A histidine, flanked by an arginine and an alanine, lay midway along a β-strand of the target, a ubiquinone-binding protein from Gammaproteobacteria. This strand and a nearby helix formed the site for a series of variants of a 69-residue minibinder. All structures and binding outcomes described here were computed, and none was measured in an assay.

Target sequence: MTTLSRHAIVGYTPAQMYRLVNDIDLYPQFLPWCRDSQILDQNEVEIIASISIAKGPLQHSFTTRNVLQHNESMEMTLINGPFKRLYGRWQFIPHDGEHGCHIKLEIDFEFSSKLIAIALDPIFTQIASSLVDAFCQRASQLYGHNSD

Starting binder: MLTFEEFLKIAKPIIRRLKREGYRPGYLVSEENKDGLVSEMTLVFIRNDGSSEKRVRIYFEGDELKIEE

Computed backbone of the complex, before any changes:
């Protein structure tokens, strides 16, 4: 079982950062490992989404349930995929008053087959470890594009 | 390893120095273990004219704290 925790502090609001993470169908635009993503169902309190990964031998799709607290958190659990367990939680905490955001990401995962976990665990760990930085870079591109 | 707040205390004088050198803080990213302790923090700065990005990495190599620019 692999557990990861990452933090970031950015000069964008919790609402701005929440929106980037909540827009799951846009992930292929800026996550190079994400071949495709689809929102299968959504309402104000949850999103059901399918994500397809293409990175080395990790060529798999999985479906998640994402429970939402508007502008505050997004909590991901596994519906279907090559995992015995998959859990993620994003938190978007106001920082420096209303002008910034402290982002926290917790990910916990285990592949369902021990044989494939030897090859796939390091790759998914790399993907998961890079998520927060990728969203911060995307935010800088979208919200700070007036700086050269 | 240190807490997130303890790492921020190490980062603050670096942030002040780079501000004087014509950078503004863009964001920071850290990795935290299961006990809530931080092993690495990357500070990302943007030059005030927007022309370049500078990354400062603060991490532990064994028990020794390292800072790389």
């Amino acid at each position: 079982m692999t557990t990861l925790s990452r933090h970031a502090i950015v000069g964008y609001t919790p609402a701005q950062m929440y929106r980037l993470v909540n827009d799951i169908d846009l992930y292929p635009q800026f996550l190079p490992w994400c071949r495709d993503s689809q929102i299968l169902d959504q309402n104000e309190v949850e999103i059901i989404a399918s994500i397809s990964i293409a990175k080395g031998p990790l060529q798999h799709s999985f479906t998640t349930r994402n429970v939402l607290q508007h502008n505050e958190s997004m909590e991901m659990t596994l519906i279907n995929g090559p995992f015995k367990r998959l859990y993620g939680r994003w938190q978007f905490i106001p920082h420096d008053g209303e002008h910034g955001c402290h982002i926290k990401l917790e990910i916990d995962f285990e592949f369902s087959s021990k044989l494939i976990a030897i090859a796939l665990d390091p790759i998914f760990t790399q993907i998961a470890s890079s998520l927060v930085d990728a969203f911060c870079q995307r935010a800088s591109q979208l919200y700070g594009h007036n700086s050269d | 390893m240190l807490t997130f707040e303890e790492f921020l205390k190490i980062a603050k004088p670096i942030i002040r120095r780079l501000k004087r050198e014509g950078y503004r803080p863009g964001y920071l990213v850290s990795e935290e273990n299961k006990d809530g302790l931080v092993s690495e923090m990357t500070l990302v700065f943007i030059r005030n004219d927007g022309s370049s990005e500078k990354r400062v990495r603060i991490y532990f190599e064994g028990d020794e704290l390292k800072i790389e620019e």

Each trial altered the parent sequence, meaning the best binder up to that point, and was judged against it.

The first trial combined F4N, in the binder's first helix, with E32F, in its first strand, and predicted affinity was essentially unchanged. The starting binder could not be placed reliably on the target. In the variant, Phe32 paired its backbone with target Ser5 and lay against target His7, while Asn4 found no lasting partner. Neither substitution was kept.

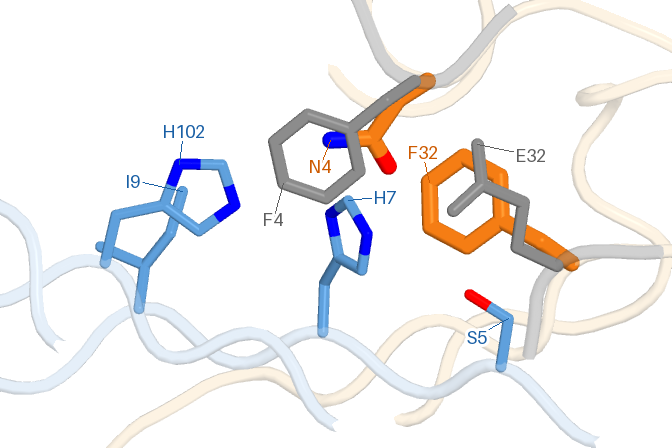
F4N and E32F are shown with target Ser5, His7, Ile9 and His102, with old side chains in gray, new ones in orange and target residues in blue. The close-ups each come from a single predicted structure, whose polar contacts are dashed; the text counts only contacts that most of the models share.

F4L, in the same helix, was computed to be neutral. Neither the aromatic nor the aliphatic side chain gave a well-defined complex, so the comparison said little about this position, and the parent sequence stayed as it was.

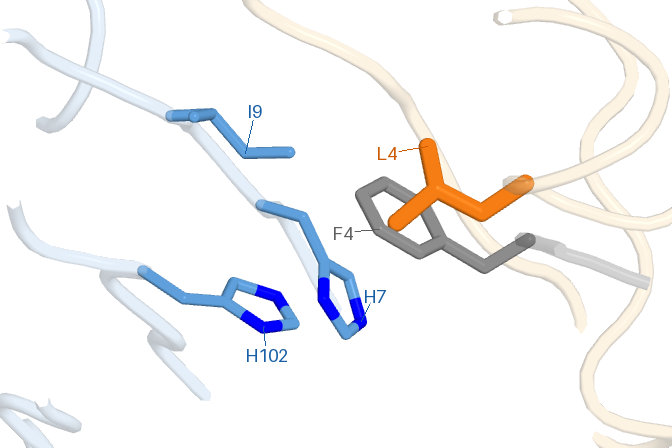
F4L is shown with target His7, Ile9 and His102.

With V29S, in the first strand, predicted affinity increased. The previously ill-placed binder now had a defined position, with Ser29 hydrogen-bonded to target Arg6 and resting against target Ala8. A small hydroxyl side chain probably suited this partly polar spot, where valine's could offer no hydrogen bond. Ser29 entered the parent sequence.

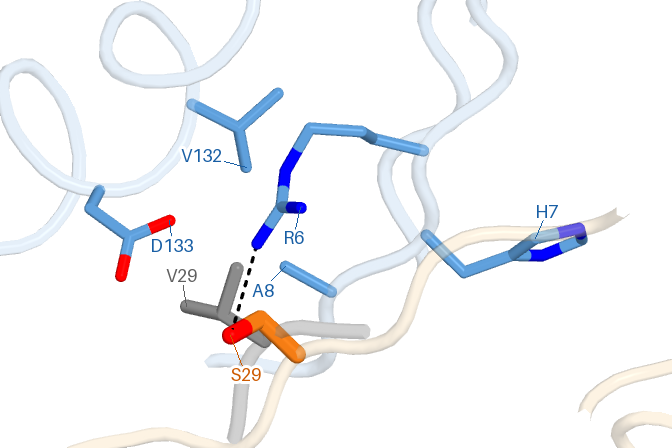
V29S is shown with target Arg6, His7, Ala8, Val132 and Asp133.

The first-strand pair R24A and Y27R was predicted to be very harmful. Binder Arg24 had made no persistent contact, but Tyr27 had lain against target Val10, Asp133, Cys136 and Gln137, hydrogen-bonding to Asp133. The variant had no reliable binding mode. Loss of a ring spanning the target's strand and helix was the likelier cause, although neither substitution was tested alone.

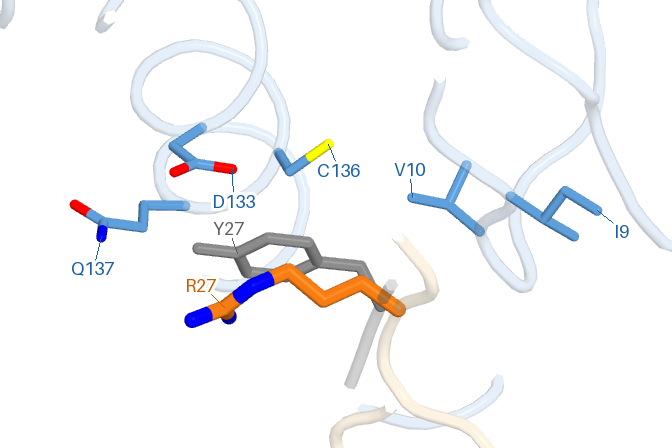
Y27R is shown with target Ile9, Val10, Asp133, Cys136 and Gln137.

T42K, in the second strand, was computed to be unfavorable. Thr42 had not engaged the target consistently. Lys42 formed a salt bridge with target Asp133 but also approached the positive charge of target Arg6, and binder Tyr27 lost its hydrogen bond to Asp133. Repulsion and competition for the aspartate may have outweighed the new ion pair.

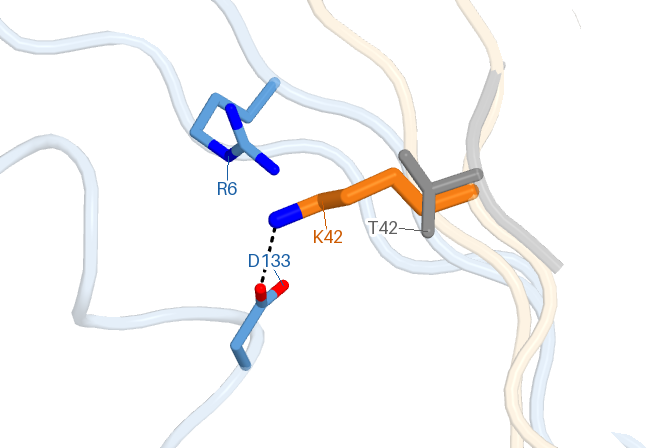
T42K is shown with target Arg6 and Asp133.

Predicted affinity decreased sharply with F4I. In the parent sequence, Phe4 reached from the helix to nestle against target His7, Ile9 and His102, whereas Ile4 left the binder's placement uncertain. A branched aliphatic group, though hydrophobic, apparently could not replace the flat ring.

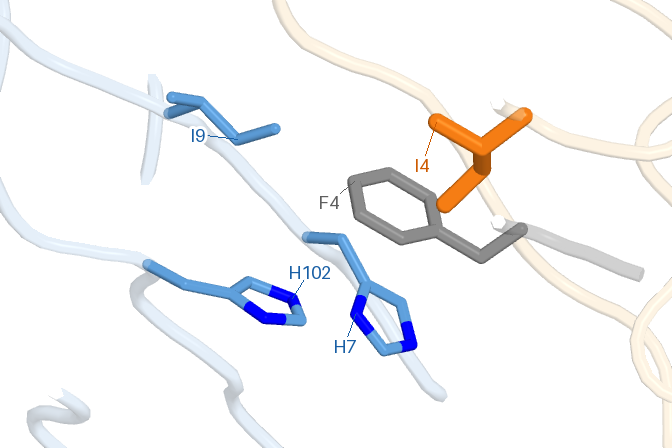
F4I is shown with target His7, Ile9 and His102.

F4K was predicted to be harmful. Lys4 only grazed target Ile9 and His102, without the ring's contact to His7, and binder Leu8 parted from Ile9. Binder Glu31 gained a hydrogen bond to the backbone of target Ser5, and binder Glu40 a salt bridge with target Arg6, but these seemingly did not repay the lost packing.

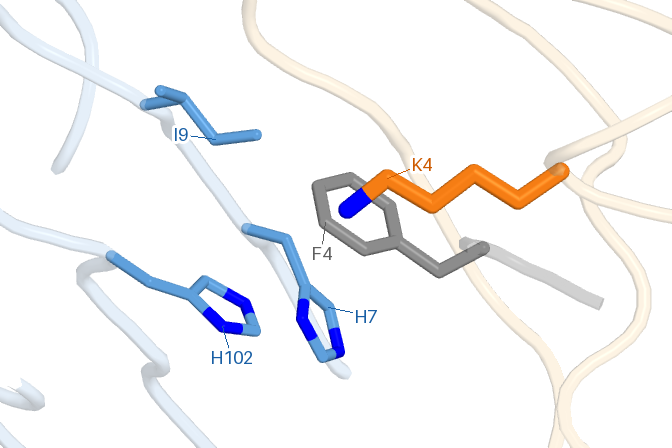
F4K is shown with target His7, Ile9 and His102.

In the first strand, S30D was computed to be strongly unfavorable. Ser30 had shared a backbone hydrogen bond with target His7, and with aspartate no dependable complex emerged. Aspartate is poorly suited to β-strands and costly to shield from water, and either property could have disturbed the pairing.

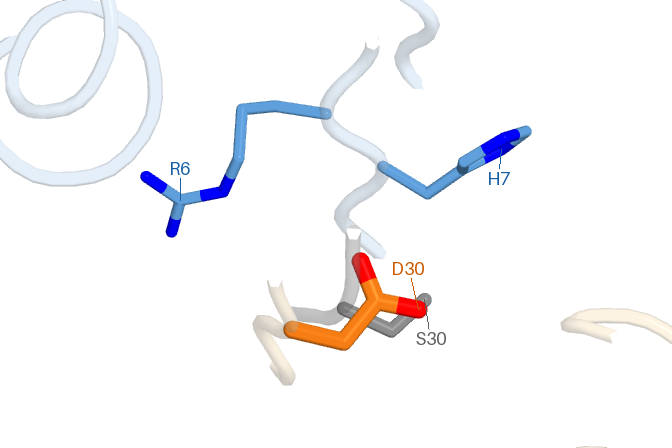
S30D is shown with target Arg6 and His7.

At the same position, S30A increased predicted affinity greatly and was carried forward. Ala30 kept the backbone bond to target His7, while binder Glu31 ceased to lie against target Arg6, so the contacts did not explain the gain. A small nonpolar group may simply have suited this environment better than serine or aspartate.

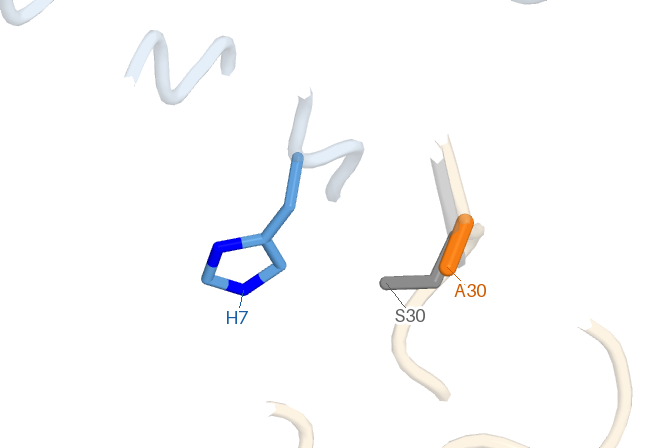
S30A is shown with target His7.

F4Y was predicted to be highly harmful. The contacts of Phe4 with target His7, Ile9 and His102 gave way to an ill-defined complex. Since tyrosine adds only a hydroxyl, the ring's tip perhaps had no spare room or no hydrogen-bonding partner.

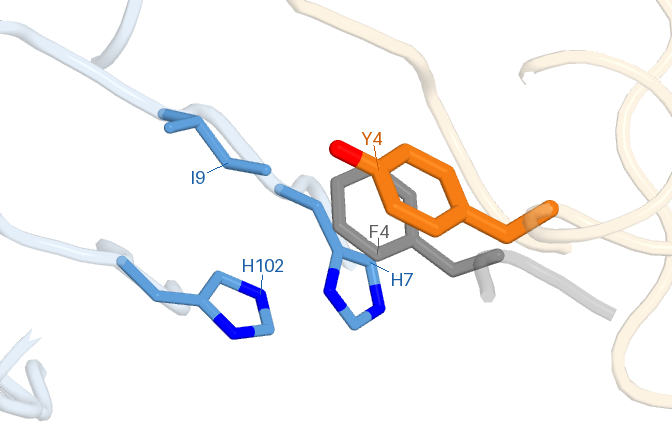
F4Y is shown with target His7, Ile9 and His102.

With F4H, predicted affinity decreased steeply. The binder lost the settled position in which Phe4 had met target His7, Ile9 and His102. Aromaticity alone seemed insufficient, the imidazole being smaller and more polar than a phenyl ring.

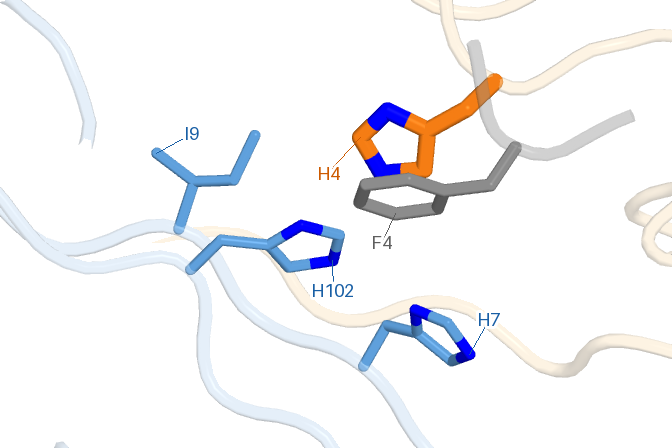
F4H is shown with target His7, Ile9 and His102.

E32T, in the first strand, was computed to be unfavorable. Glu32 had paired its backbone with target Ser5, touched both Ser5 and His7, and hydrogen-bonded to His7. Thr32 preserved the pairing and still touched the histidine, but its hydrogen bond went to Ser5 instead. The longer, charged glutamate was probably the better partner for target His7.

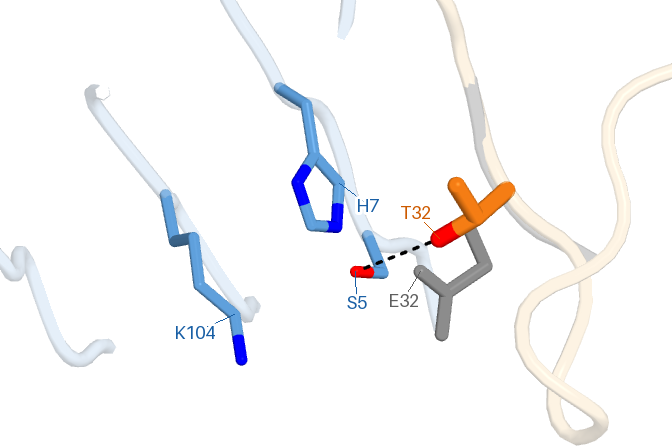
E32T is shown with target Ser5, His7 and Lys104.

Together, P25F and G26L, early in the first strand, were predicted to be helpful. Pro25 had lacked a regular partner, and Gly26 had only brushed target Val10 and Gly11. Now Phe25 lightly touched target Ile9, and Leu26 skimmed target Ile9, Val10, Gly11 and Ser140. Added nonpolar surface may have helped, as may the replacement of two poor strand formers. Their contributions were not separated, and both joined the parent sequence.

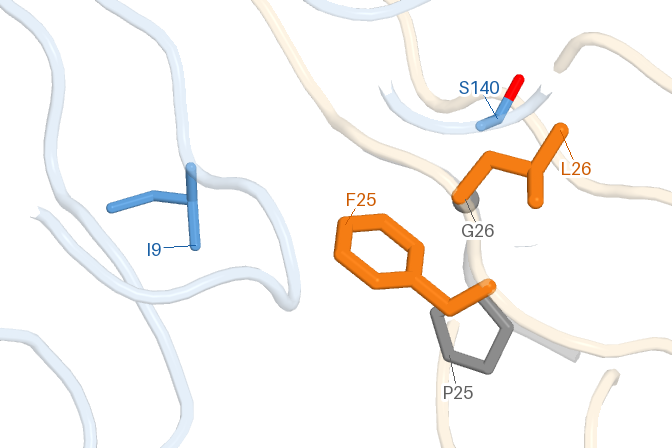
P25F and G26L are shown with target Ile9 and Ser140.

E31I, farther along that strand, decreased predicted affinity. A salt bridge from Glu31 to target Arg6 was exchanged for simple packing against the arginine, and binder Ser29 lost its contacts with target Arg6 and Ala8. The glutamate may have both complemented the arginine's charge and held it within reach of the serine.

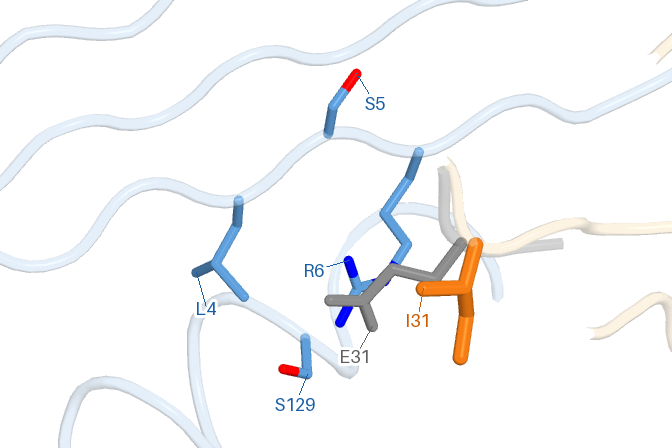
E31I is shown with target Leu4, Ser5, Arg6 and Ser129.

F4A was computed to be markedly unfavorable. Ala4 sustained none of the ring's contacts with target His7, Ile9 and His102, presumably because a methyl group could not span the gap. Binder Glu32 also stopped packing against target Ser5, although binder Glu31 settled against target Arg6.

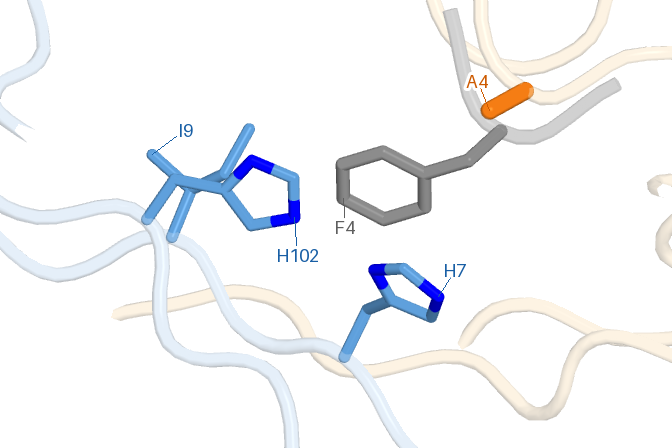
F4A is shown with target His7, Ile9 and His102.

When F4N was combined with E32W, predicted affinity decreased greatly. Binder Phe4 and Glu32 had both engaged target His7, from helix and strand respectively, and without them no trustworthy arrangement was found. Other replacements at each position had already fared poorly, so either substitution or both could have been responsible.

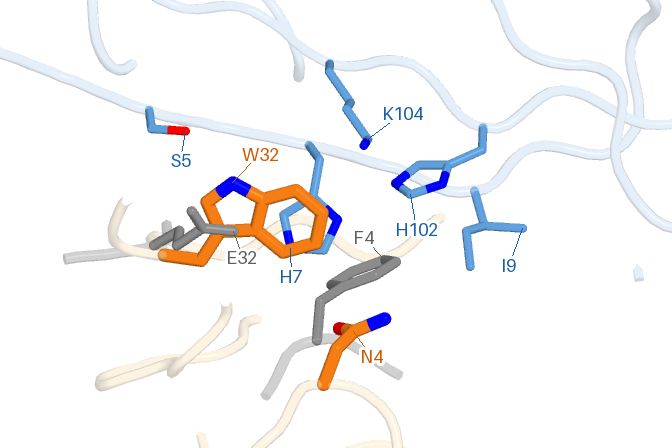
F4N and E32W are shown with target Ser5, His7, Ile9, His102 and Lys104.

E32S together with the loop substitution S39I was predicted to be harmful. Ser32 kept the backbone pairing and added a hydrogen bond to target Ser5, but no longer reached target His7. Binder Ser29 drew away from target Ala8, and binder Glu31 lost its salt bridge with target Arg6. Binder position 39 had no stable contact in either form, which suggested, without proving, that the shorter residue 32 was the cause.

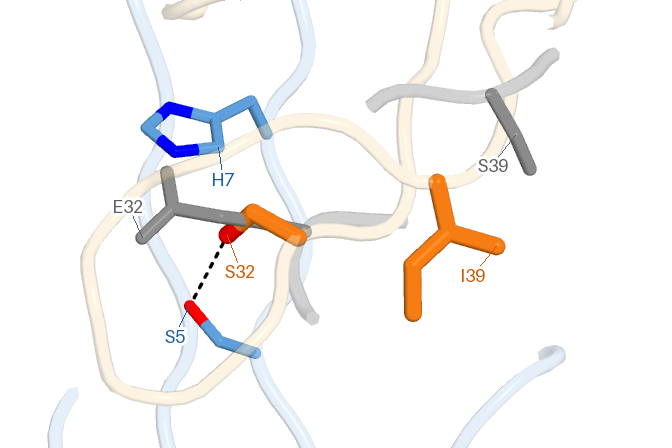
E32S and S39I are shown with target Ser5 and His7.

F4H with the first-strand substitution L28I was computed to be very unfavorable. Leu28 had paired its backbone with target Ile9 and, like binder Phe4, packed against it, whereas the variant could not be positioned with confidence. F4H alone had done comparable damage in an earlier parent sequence, so the effect of Ile28 remained unknown.

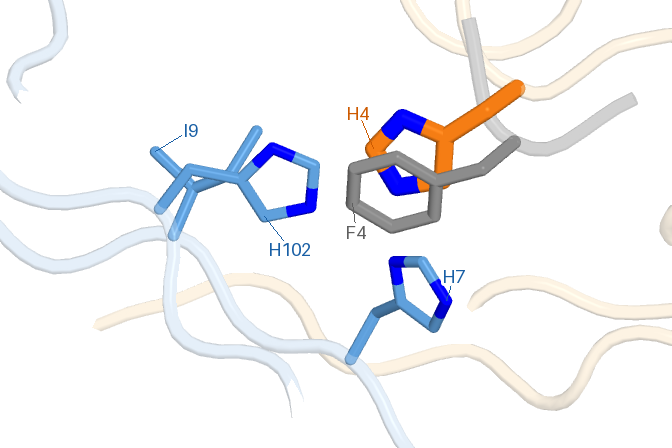
F4H is shown with target His7, Ile9 and His102.

The best design of the series carried V29S, S30A, P25F and G26L. Its interface was confidently modelled, and its predicted affinity lay far above that of the starting binder.

Best binder: MLTFEEFLKIAKPIIRRLKREGYRFLYLSAEENKDGLVSEMTLVFIRNDGSSEKRVRIYFEGDELKIEE

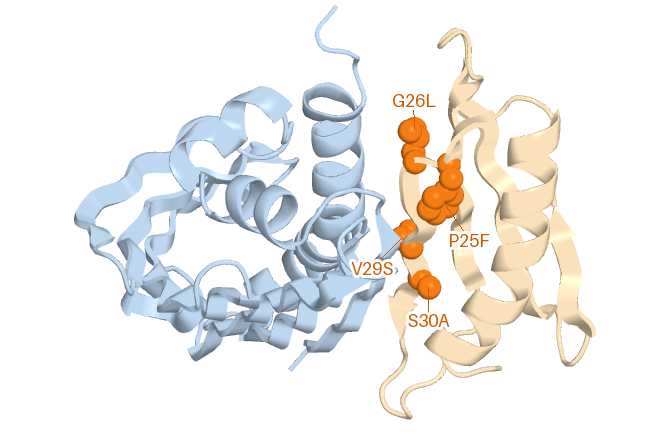
The whole complex is shown with the target in pale blue, the binder in pale orange and the side chains that differ from the start as orange spheres.

Against this target, the predictions favored a binder strand whose residues 28, 30 and 32 paired through the backbone with target Ile9, His7 and Ser5. Along that strand they preferred alanine at 30, and phenylalanine with leucine over proline with glycine at 25 and 26. Binder Tyr27 covered target Val10 and the neighboring helix, hydrogen-bonding to target Gln137 in the best design. The favored polar residues were serine at 29 for target Arg6 and Asp133, glutamate at 31 for target Arg6, and glutamate at 32 for target His7. From the binder's helix, Leu8 met target Ile9, and Phe4 set its ring against target His7, Ile9 and His102.

Once the complex was well defined, the predictions disfavored every replacement tried for binder Phe4, including other aromatics. They also weighed against aspartate at 30, isoleucine at 31, short hydroxyl side chains at 32, the joint replacement of binder Arg24 and Tyr27, and a lysine at 42 that brought positive charge close to target Arg6.